# Mutating a nanobody against ribosomal protein uL24

The target is large ribosomal subunit protein uL24 from the Bacteroidota/Chlorobiota group.

Target sequence: MKLKIKKNDTVVVIAGNDKGKTGRVLEVIPDKMRILVEGINIRVKATRPNPNNQQGGLVHKEMPVHYSNVMLMDADKNPSRVGIRLSNKLDSKGKAIKVRYTKSNDKEI

Starting nanobody, numbered sequentially along the chain: QVQLQESGGGLVQAGGSLRLSCAAAGRTSGLRGMGWFRQAPGKEREFVGTMVLINGGTYYADSVKGRFIISRDNAKNTVYLQMNSLKPEDTAVYYCAALERLRSYTDWKQYWGQGTQVTVSS

Predicted structure:
Amino acid sequence: MKLKIKKNDTVVVIAGNDKGKTGRVLEVIPDKMRILVEGINIRVKATRPNPNNQQGGLVHKEMPVHYSNVMLMDADKNPSRVGIRLSNKLDSKGKAIKVRYTKSNDKEI
Amino acid sequence: QVQLQESGGGLVQAGGSLRLSCAAAGRTSGLRGMGWFRQAPGKEREFVGTMVLINGGTYYADSVKGRFIISRDNAKNTVYLQMNSLKPEDTAVYYCAALERLRSYTDWKQYWGQGTQVTVSS
């Protein structure tokens, strides 16, 4: 399946414990249909002291979420599905370049 | 560089309450977490609780769950630790910790305050 969401898109979570929260896409993991979203699905780990960190430590880490649990936010801050269409620009072979757009407001991303 | 300043420590009777504050100064734009650790004499520093700054989510050690509450002010550069129903075993130096995300989302830098003493008498 081709992934329409890309790194640095802003998304909103539409299902699960983080429903309603928004964040920026940090990474896309296409082979697993998952993404990392800043501030979403955080795993908090406190490590006990060890030879490499004698004071212990605090770790916040975004864990992957499935594509079906998010929607892209359009320029008007509304959730939107993403479409693909031909633009009026041509590549080096004379073919129209495909672009993403937000279906909610019909704006190129 | 981030500087952390704790305040609010002191002496309190068992069953009482205290509120600790931790103010962050300097280049704070990269901070993504702020939280609390504590260290009793002769013991290792232990986790108390933390806040994920981007969304306000909080997480606590089991020993303080339901008694301690982390909150923040509107500027989001200061976090608080409201400690209720205090017990003598809560006696410790409390340290504020902050997490900065570096350019890679997998790289973190930790900052520590100097600590504030909390003493709970029986």

All structures here are computed, so every effect on binding is a prediction rather than a measurement.

## 1. Arginine 32 to asparagine, arginine 101 to tyrosine

This mutant is predicted to bind more weakly than the starting design, which remains the incumbent. In the starting nanobody, Arg32 of CDR1 forms a salt bridge with target Glu38, and Arg101 of CDR3 pairs with both Glu38 and Glu62. Removing two positive charges beside this acidic patch is a plausible cause, but the mutant cannot be placed reliably on the target.

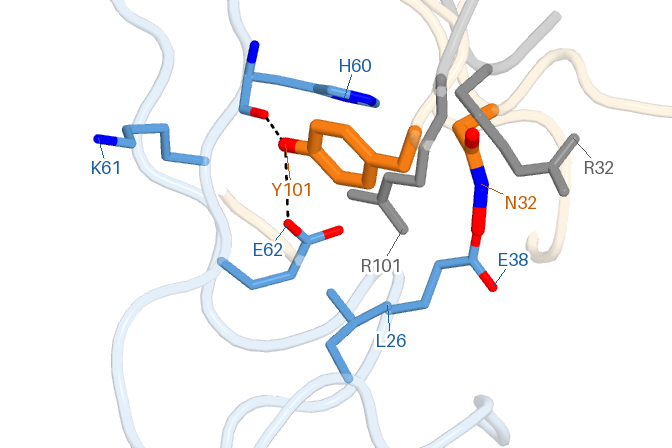
Positions 32 and 101, mutated to asparagine and tyrosine, appear with old side chains in gray, new ones in orange, and target residues including Glu38 and Glu62 in blue. Each close-up shows one of several predicted models, with close polar atoms joined by dashes; a bond that most other predictions lack is treated as absent in the text.

## 2. Asparagine 55 to glutamine, arginine 101 to tyrosine

The predicted effect is negative. Asn55 in CDR2 rests against target Lys21 and hydrogen-bonds to the Gly39 backbone, a fit that the longer glutamine might overshoot. The loss of Arg101 is common to both mutants so far, but neither isolates it, and the binding mode is again uncertain.

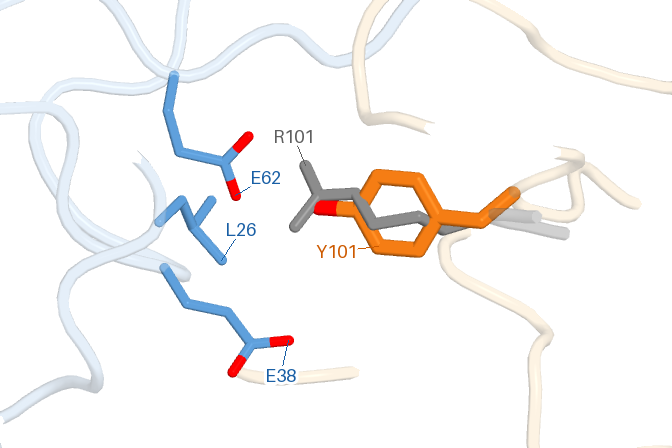
Arginine 101 to tyrosine is shown with target Leu26, Glu38 and Glu62.

## 3. Glycine 33 to isoleucine

This CDR1 mutation is predicted to diminish binding. Gly33 only grazes target His60. Isoleucine branches close to the backbone and may fit awkwardly here, though no dependable model of the complex confirms this.

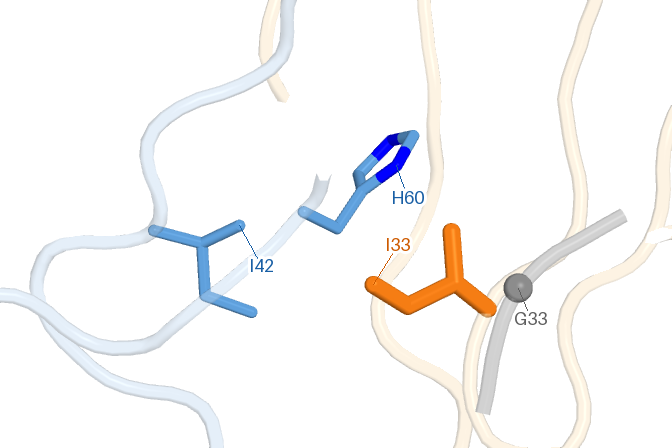
Glycine 33 to isoleucine is shown with target Ile42 and His60.

## 4. Tyrosine 105 to leucine

Predicted binding is essentially unchanged, and the incumbent stays. Tyr105 in CDR3 lies against target Leu26, Glu27 and Leu36 and hydrogen-bonds to Glu27. Leucine keeps only the Leu26 contact, which suggests that the others add little.

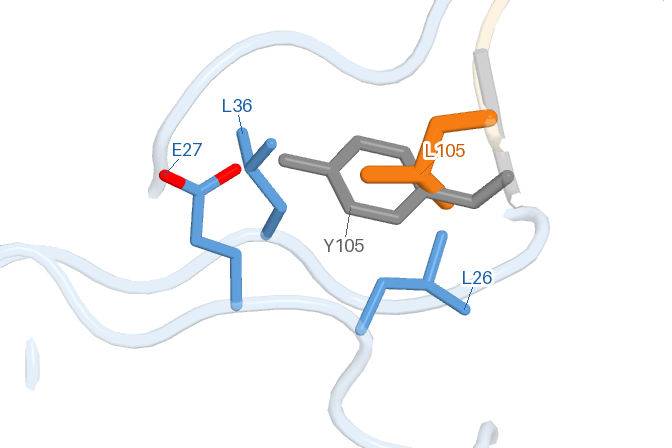
Tyrosine 105 to leucine is shown with target Leu26, Glu27 and Leu36.

## 5. Glycine 33 to phenylalanine, isoleucine 54 to leucine

The mutant is predicted to bind more tightly and becomes the incumbent. Phe33 reaches target Ile42 and His60, where a flat ring may fit better than isoleucine's branch. Leu54 in CDR2 touches target Glu38, as its predecessor did.

The wider interface shifts too. Nanobody Val52 meets target Gly39, and Tyr59 gains hydrogen bonds to target Asp18 and the Asn41 backbone. Meanwhile, nanobody Phe47 leaves target Ala46 and Leu58, and Thr50 leaves target Val44. The ring is an appealing explanation, but the two mutations cannot be credited separately.

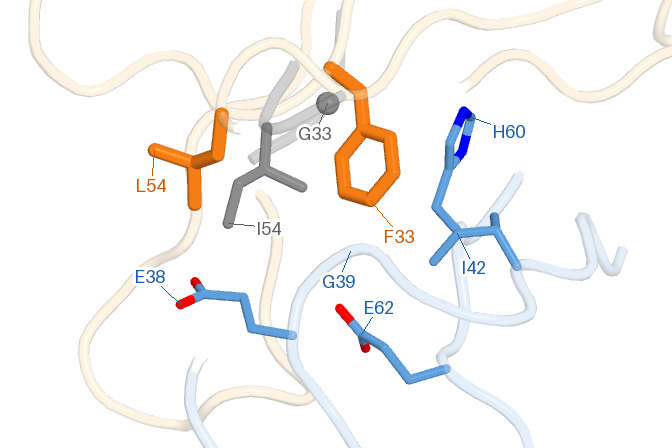
Glycine 33 to phenylalanine and isoleucine 54 to leucine are shown with target Glu38, Ile42 and His60.

## 6. Glycine 57 to glutamate

Binding is predicted to be far weaker. The nanobody's Gly57, in CDR2, brushes target Lys21, which might seem to invite an acidic partner. The mutant finds no convincing placement, however. Glutamate may crowd the site, repel target Asp18 or disturb a loop shape that needs glycine.

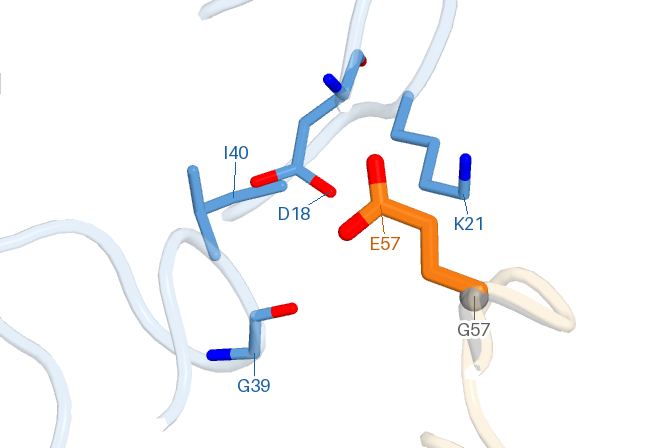
Glycine 57 to glutamate, overlaid on the incumbent's pose, is shown with target Asp18, Lys21, Gly39 and Ile40.

## 7. Leucine 99 to phenylalanine

This CDR3 mutation is predicted to boost binding and is carried forward. Both side chains sit against target His60, so no new partner explains the gain. An aromatic face may simply cover the histidine ring better.

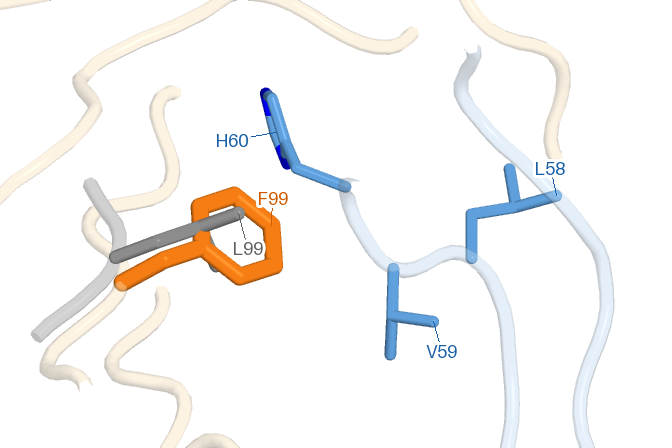
Leucine 99 to phenylalanine is shown with target Leu58, Val59 and His60.

## 8. Phenylalanine 33 to tyrosine, leucine 102 to valine

The pair has a negative predicted effect. Tyr33 keeps the contacts with target Ile42 and His60 and adds a hydrogen bond to Glu62, while the shorter Val102 in CDR3 lets go of target Asn52. Nanobody Trp112 gains target Leu58, and Leu54 loses target Glu38. Either mutation could be responsible, and the extra hydrogen bond does not offset the cost.

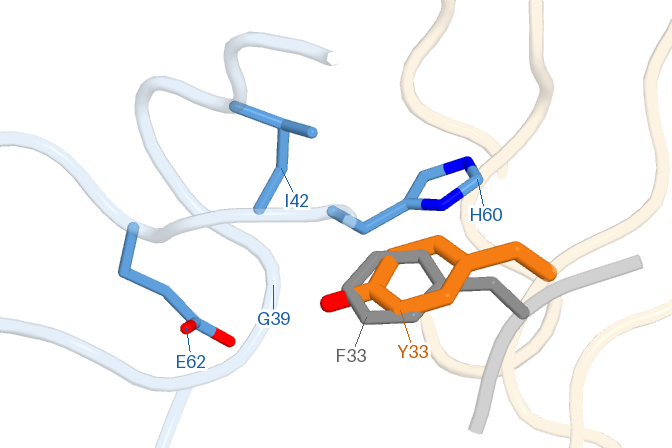
Phenylalanine 33 to tyrosine is shown with target Ile42, His60 and Glu62.

## 9. Aspartate 107 to serine

The predicted effect is neutral, leaving the incumbent in place. Asp107 in CDR3 only skims target Asn52, and serine has no lasting partner. The charge here appears dispensable.

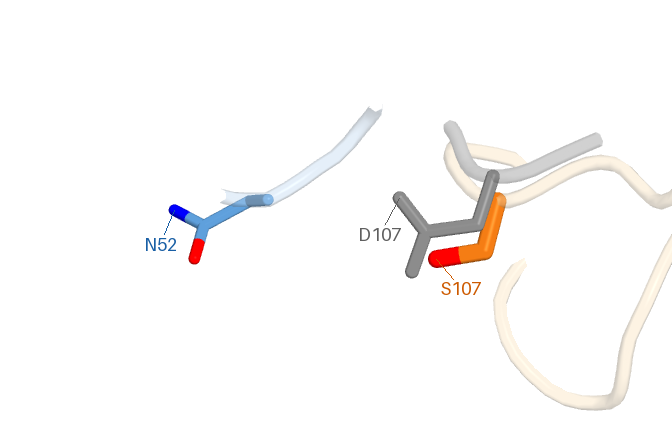
Aspartate 107 to serine is shown with target Asn52.

## 10. Threonine 50 to isoleucine, phenylalanine 99 to isoleucine

This mutant is predicted to bind much more weakly. Thr50 in CDR2 both touches and hydrogen-bonds to target His60, whereas Ile50 has no hydroxyl and merely grazes target Val44. Ile99 also loses hold of His60, and nanobody Tyr105 slips off target Leu36. New hydrogen bonds from framework Arg45 and Trp112 to target Gln55 and Asn53 apparently cannot replace the grip on the histidine.

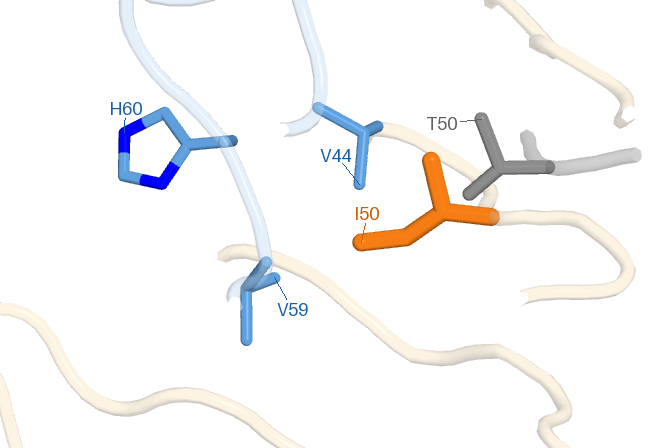
Threonine 50 to isoleucine is shown with target Val44, Val59 and His60.

## 11. Tryptophan 108 to serine

The mutation is predicted to boost binding, giving a new incumbent. Trp108 in CDR3 hydrogen-bonds to the backbone of target His60, while Ser108 bonds to that of Leu58. The smaller residue may let its neighbors settle closer: nanobody Arg101 takes over the His60 backbone, Phe99 reaches target Leu58, and Thr50 regains target Val44. These gains seem to outweigh the loss of Phe37's contact with Val44 and of the links from Leu54 and Arg101 to target Glu38.

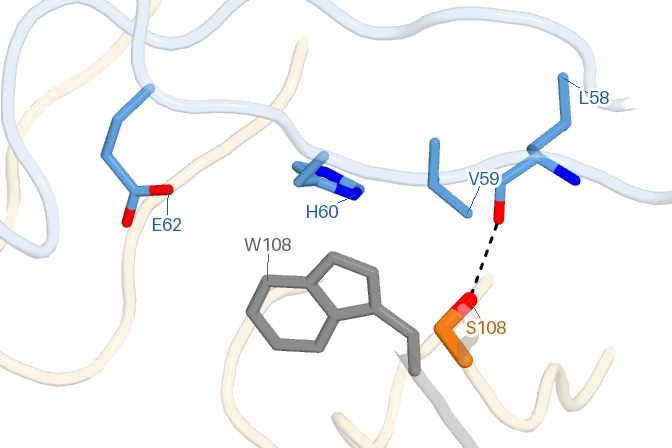
Tryptophan 108 to serine is shown with target Leu58, Val59, His60 and Glu62.

## 12. Threonine 50 to asparagine

A large drop in binding is predicted. Threonine offers a hydroxyl to target His60 and a methyl group suited to the nonpolar Val44. Asparagine can also form hydrogen bonds, yet yields no trustworthy bound structure, so the site probably needs threonine's compact shape as well as its polarity.

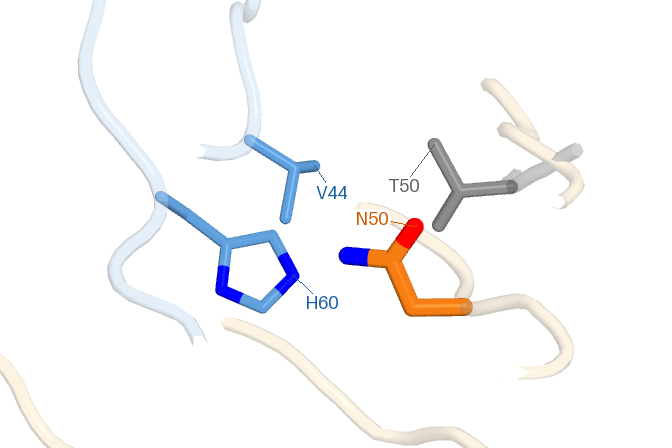
Threonine 50 to asparagine is shown with target Val44 and His60.

## 13. Serine 108 to leucine

The predicted effect is strongly negative. Leucine touches target His60 but cannot make serine's hydrogen bond to the Leu58 backbone. Nanobody Arg101 loses both the His60 backbone and target Glu62, and Thr50 loses target Val44. Like tryptophan, leucine may be too bulky, and it offers no side-chain hydrogen bond in return.

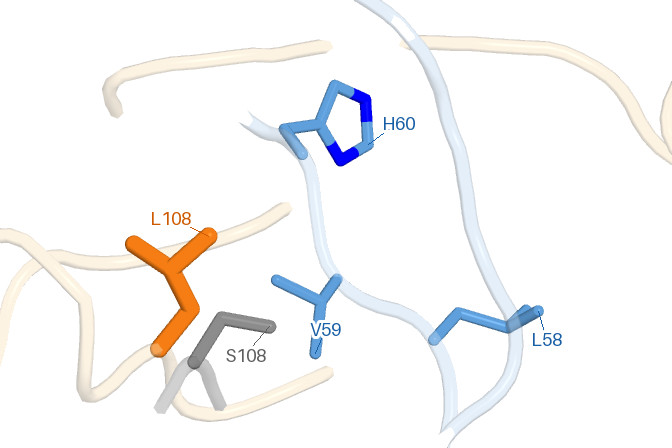
Serine 108 to leucine is shown with target Leu58, Val59 and His60.

## 14. Threonine 50 to glutamate, arginine 101 to lysine

Together these are predicted to diminish binding sharply, and the mutant's position on the target is unresolved. Glutamate would bring a charge into Thr50's niche beside target Val44 and His60. Lysine stays positive but may be unable to span the His60 backbone and Glu62 as arginine's forked tip does. Their separate costs are unknown.

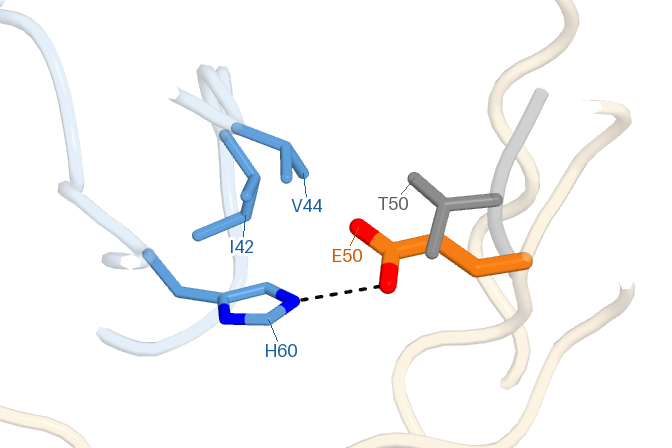
Threonine 50 to glutamate is shown with target Ile42, Val44 and His60.

## 15. Arginine 32 to glutamate

Predicted binding holds about level, and the incumbent is kept. By now Arg32 has no stable target partner, which may be why reversing its charge is tolerated. Still, Glu32 sits near the like-charged target Glu38, nanobody Tyr105 loses target Leu26, and Ser108 loses its bond to the Leu58 backbone. The contacts do not explain why this costs so little.

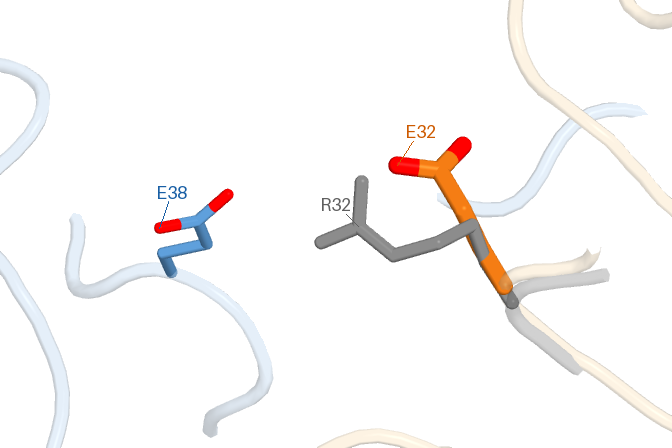
Arginine 32 to glutamate is shown with target Glu38.

## 16. Glycine 56 to serine, phenylalanine 99 to tyrosine

This mutant is predicted to bind more weakly. In CDR2, Ser56 gives up glycine's faint contact with target Lys21. Tyr99 stays against target His60 but trades nonpolar contact with Leu58 for a hydrogen bond to its backbone, while Ser108 loses its own bond there, perhaps through competition. Nanobody Phe37 replaces Thr50 against target Val44, and Tyr105 shifts from target Glu38 to Glu27 and Leu36. Neither mutation can be singled out.

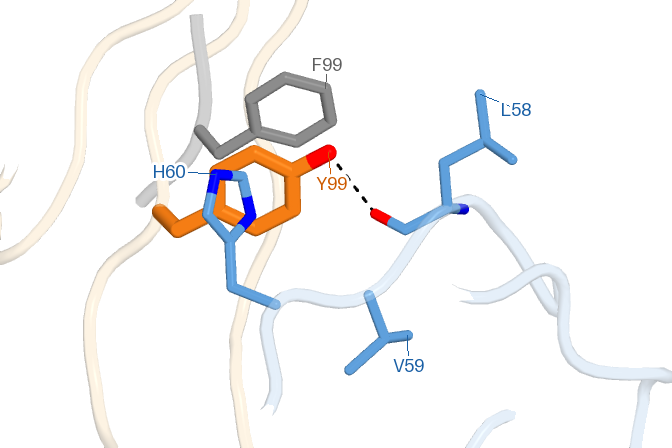
Phenylalanine 99 to tyrosine is shown with target Leu58, Val59 and His60.

## 17. Glycine 57 to tyrosine, tyrosine 59 to valine

Much weaker binding is predicted, with no credible bound arrangement. Tyr59 in CDR2 lies across target Asp18, Asn41 and Ile42 and hydrogen-bonds to Asp18 and the Asn41 backbone. Valine has neither its reach nor its hydroxyl. The nanobody's Gly57, beside target Lys21, has already proved sensitive to replacement, so either mutation could account for the loss.

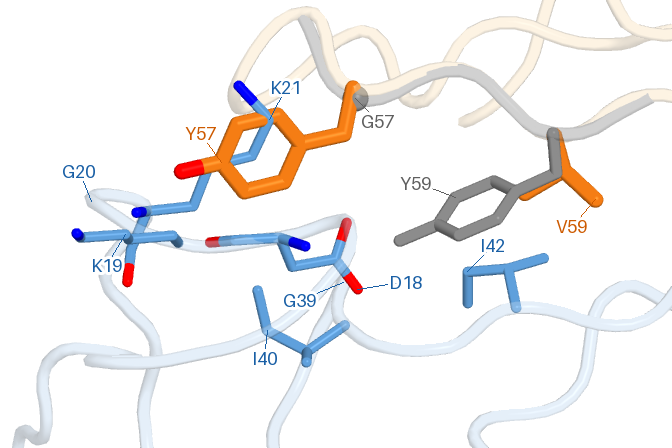
Glycine 57 to tyrosine and tyrosine 59 to valine, overlaid on the incumbent's pose, are shown with target Asp18, Lys21 and Ile42.

## What the target wants from a binder

The best design is mutant 11, which carries Phe33, Leu54, Phe99 and Ser108. It is predicted to bind far more tightly than the starting nanobody, although its modeled interface is only moderately certain.

Final sequence: QVQLQESGGGLVQAGGSLRLSCAAAGRTSGLRFMGWFRQAPGKEREFVGTMVLLNGGTYYADSVKGRFIISRDNAKNTVYLQMNSLKPEDTAVYYCAAFERLRSYTDSKQYWGQGTQVTVSS

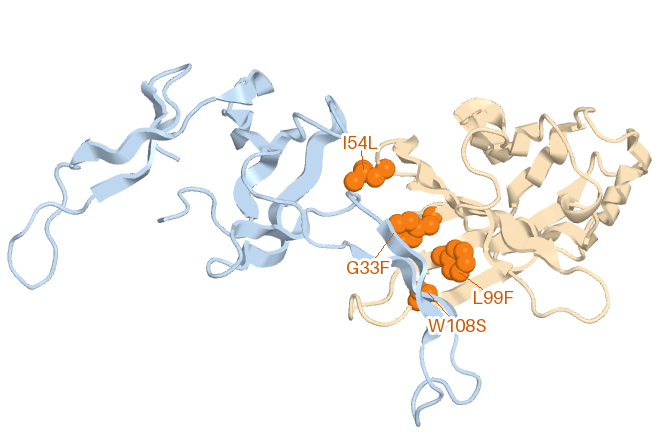
The final complex is shown with the target in pale blue, the nanobody in pale orange and the mutated side chains as orange spheres.

The predictions favor a binder that surrounds target His60 and covers the nonpolar Ile42, Val44 and Leu58. The nanobody does this with phenylalanines at 33 and 99, a compact, hydrogen-bonding threonine at 50, and support from framework Phe37, Phe47 and Trp112.

Around this core, they favor a small polar residue at 108, which joins Gln110 in bonding to the target's Leu58 backbone, and glycine at 57. Arg101, which bridges the target's His60 backbone and Glu62, and Tyr59, which holds target Asp18 and Asn41, also look worth keeping, though neither was mutated alone. Nanobody positions 32, 105 and 107 tolerate the replacements tried.

The changes to avoid in the binder are isoleucine at 33, replacement of Thr50, glutamate at 57 and bulk at 108, especially leucine. Tyrosine at 33 or 99 shows no predicted benefit in the pairs tested, despite offering a new hydrogen bond.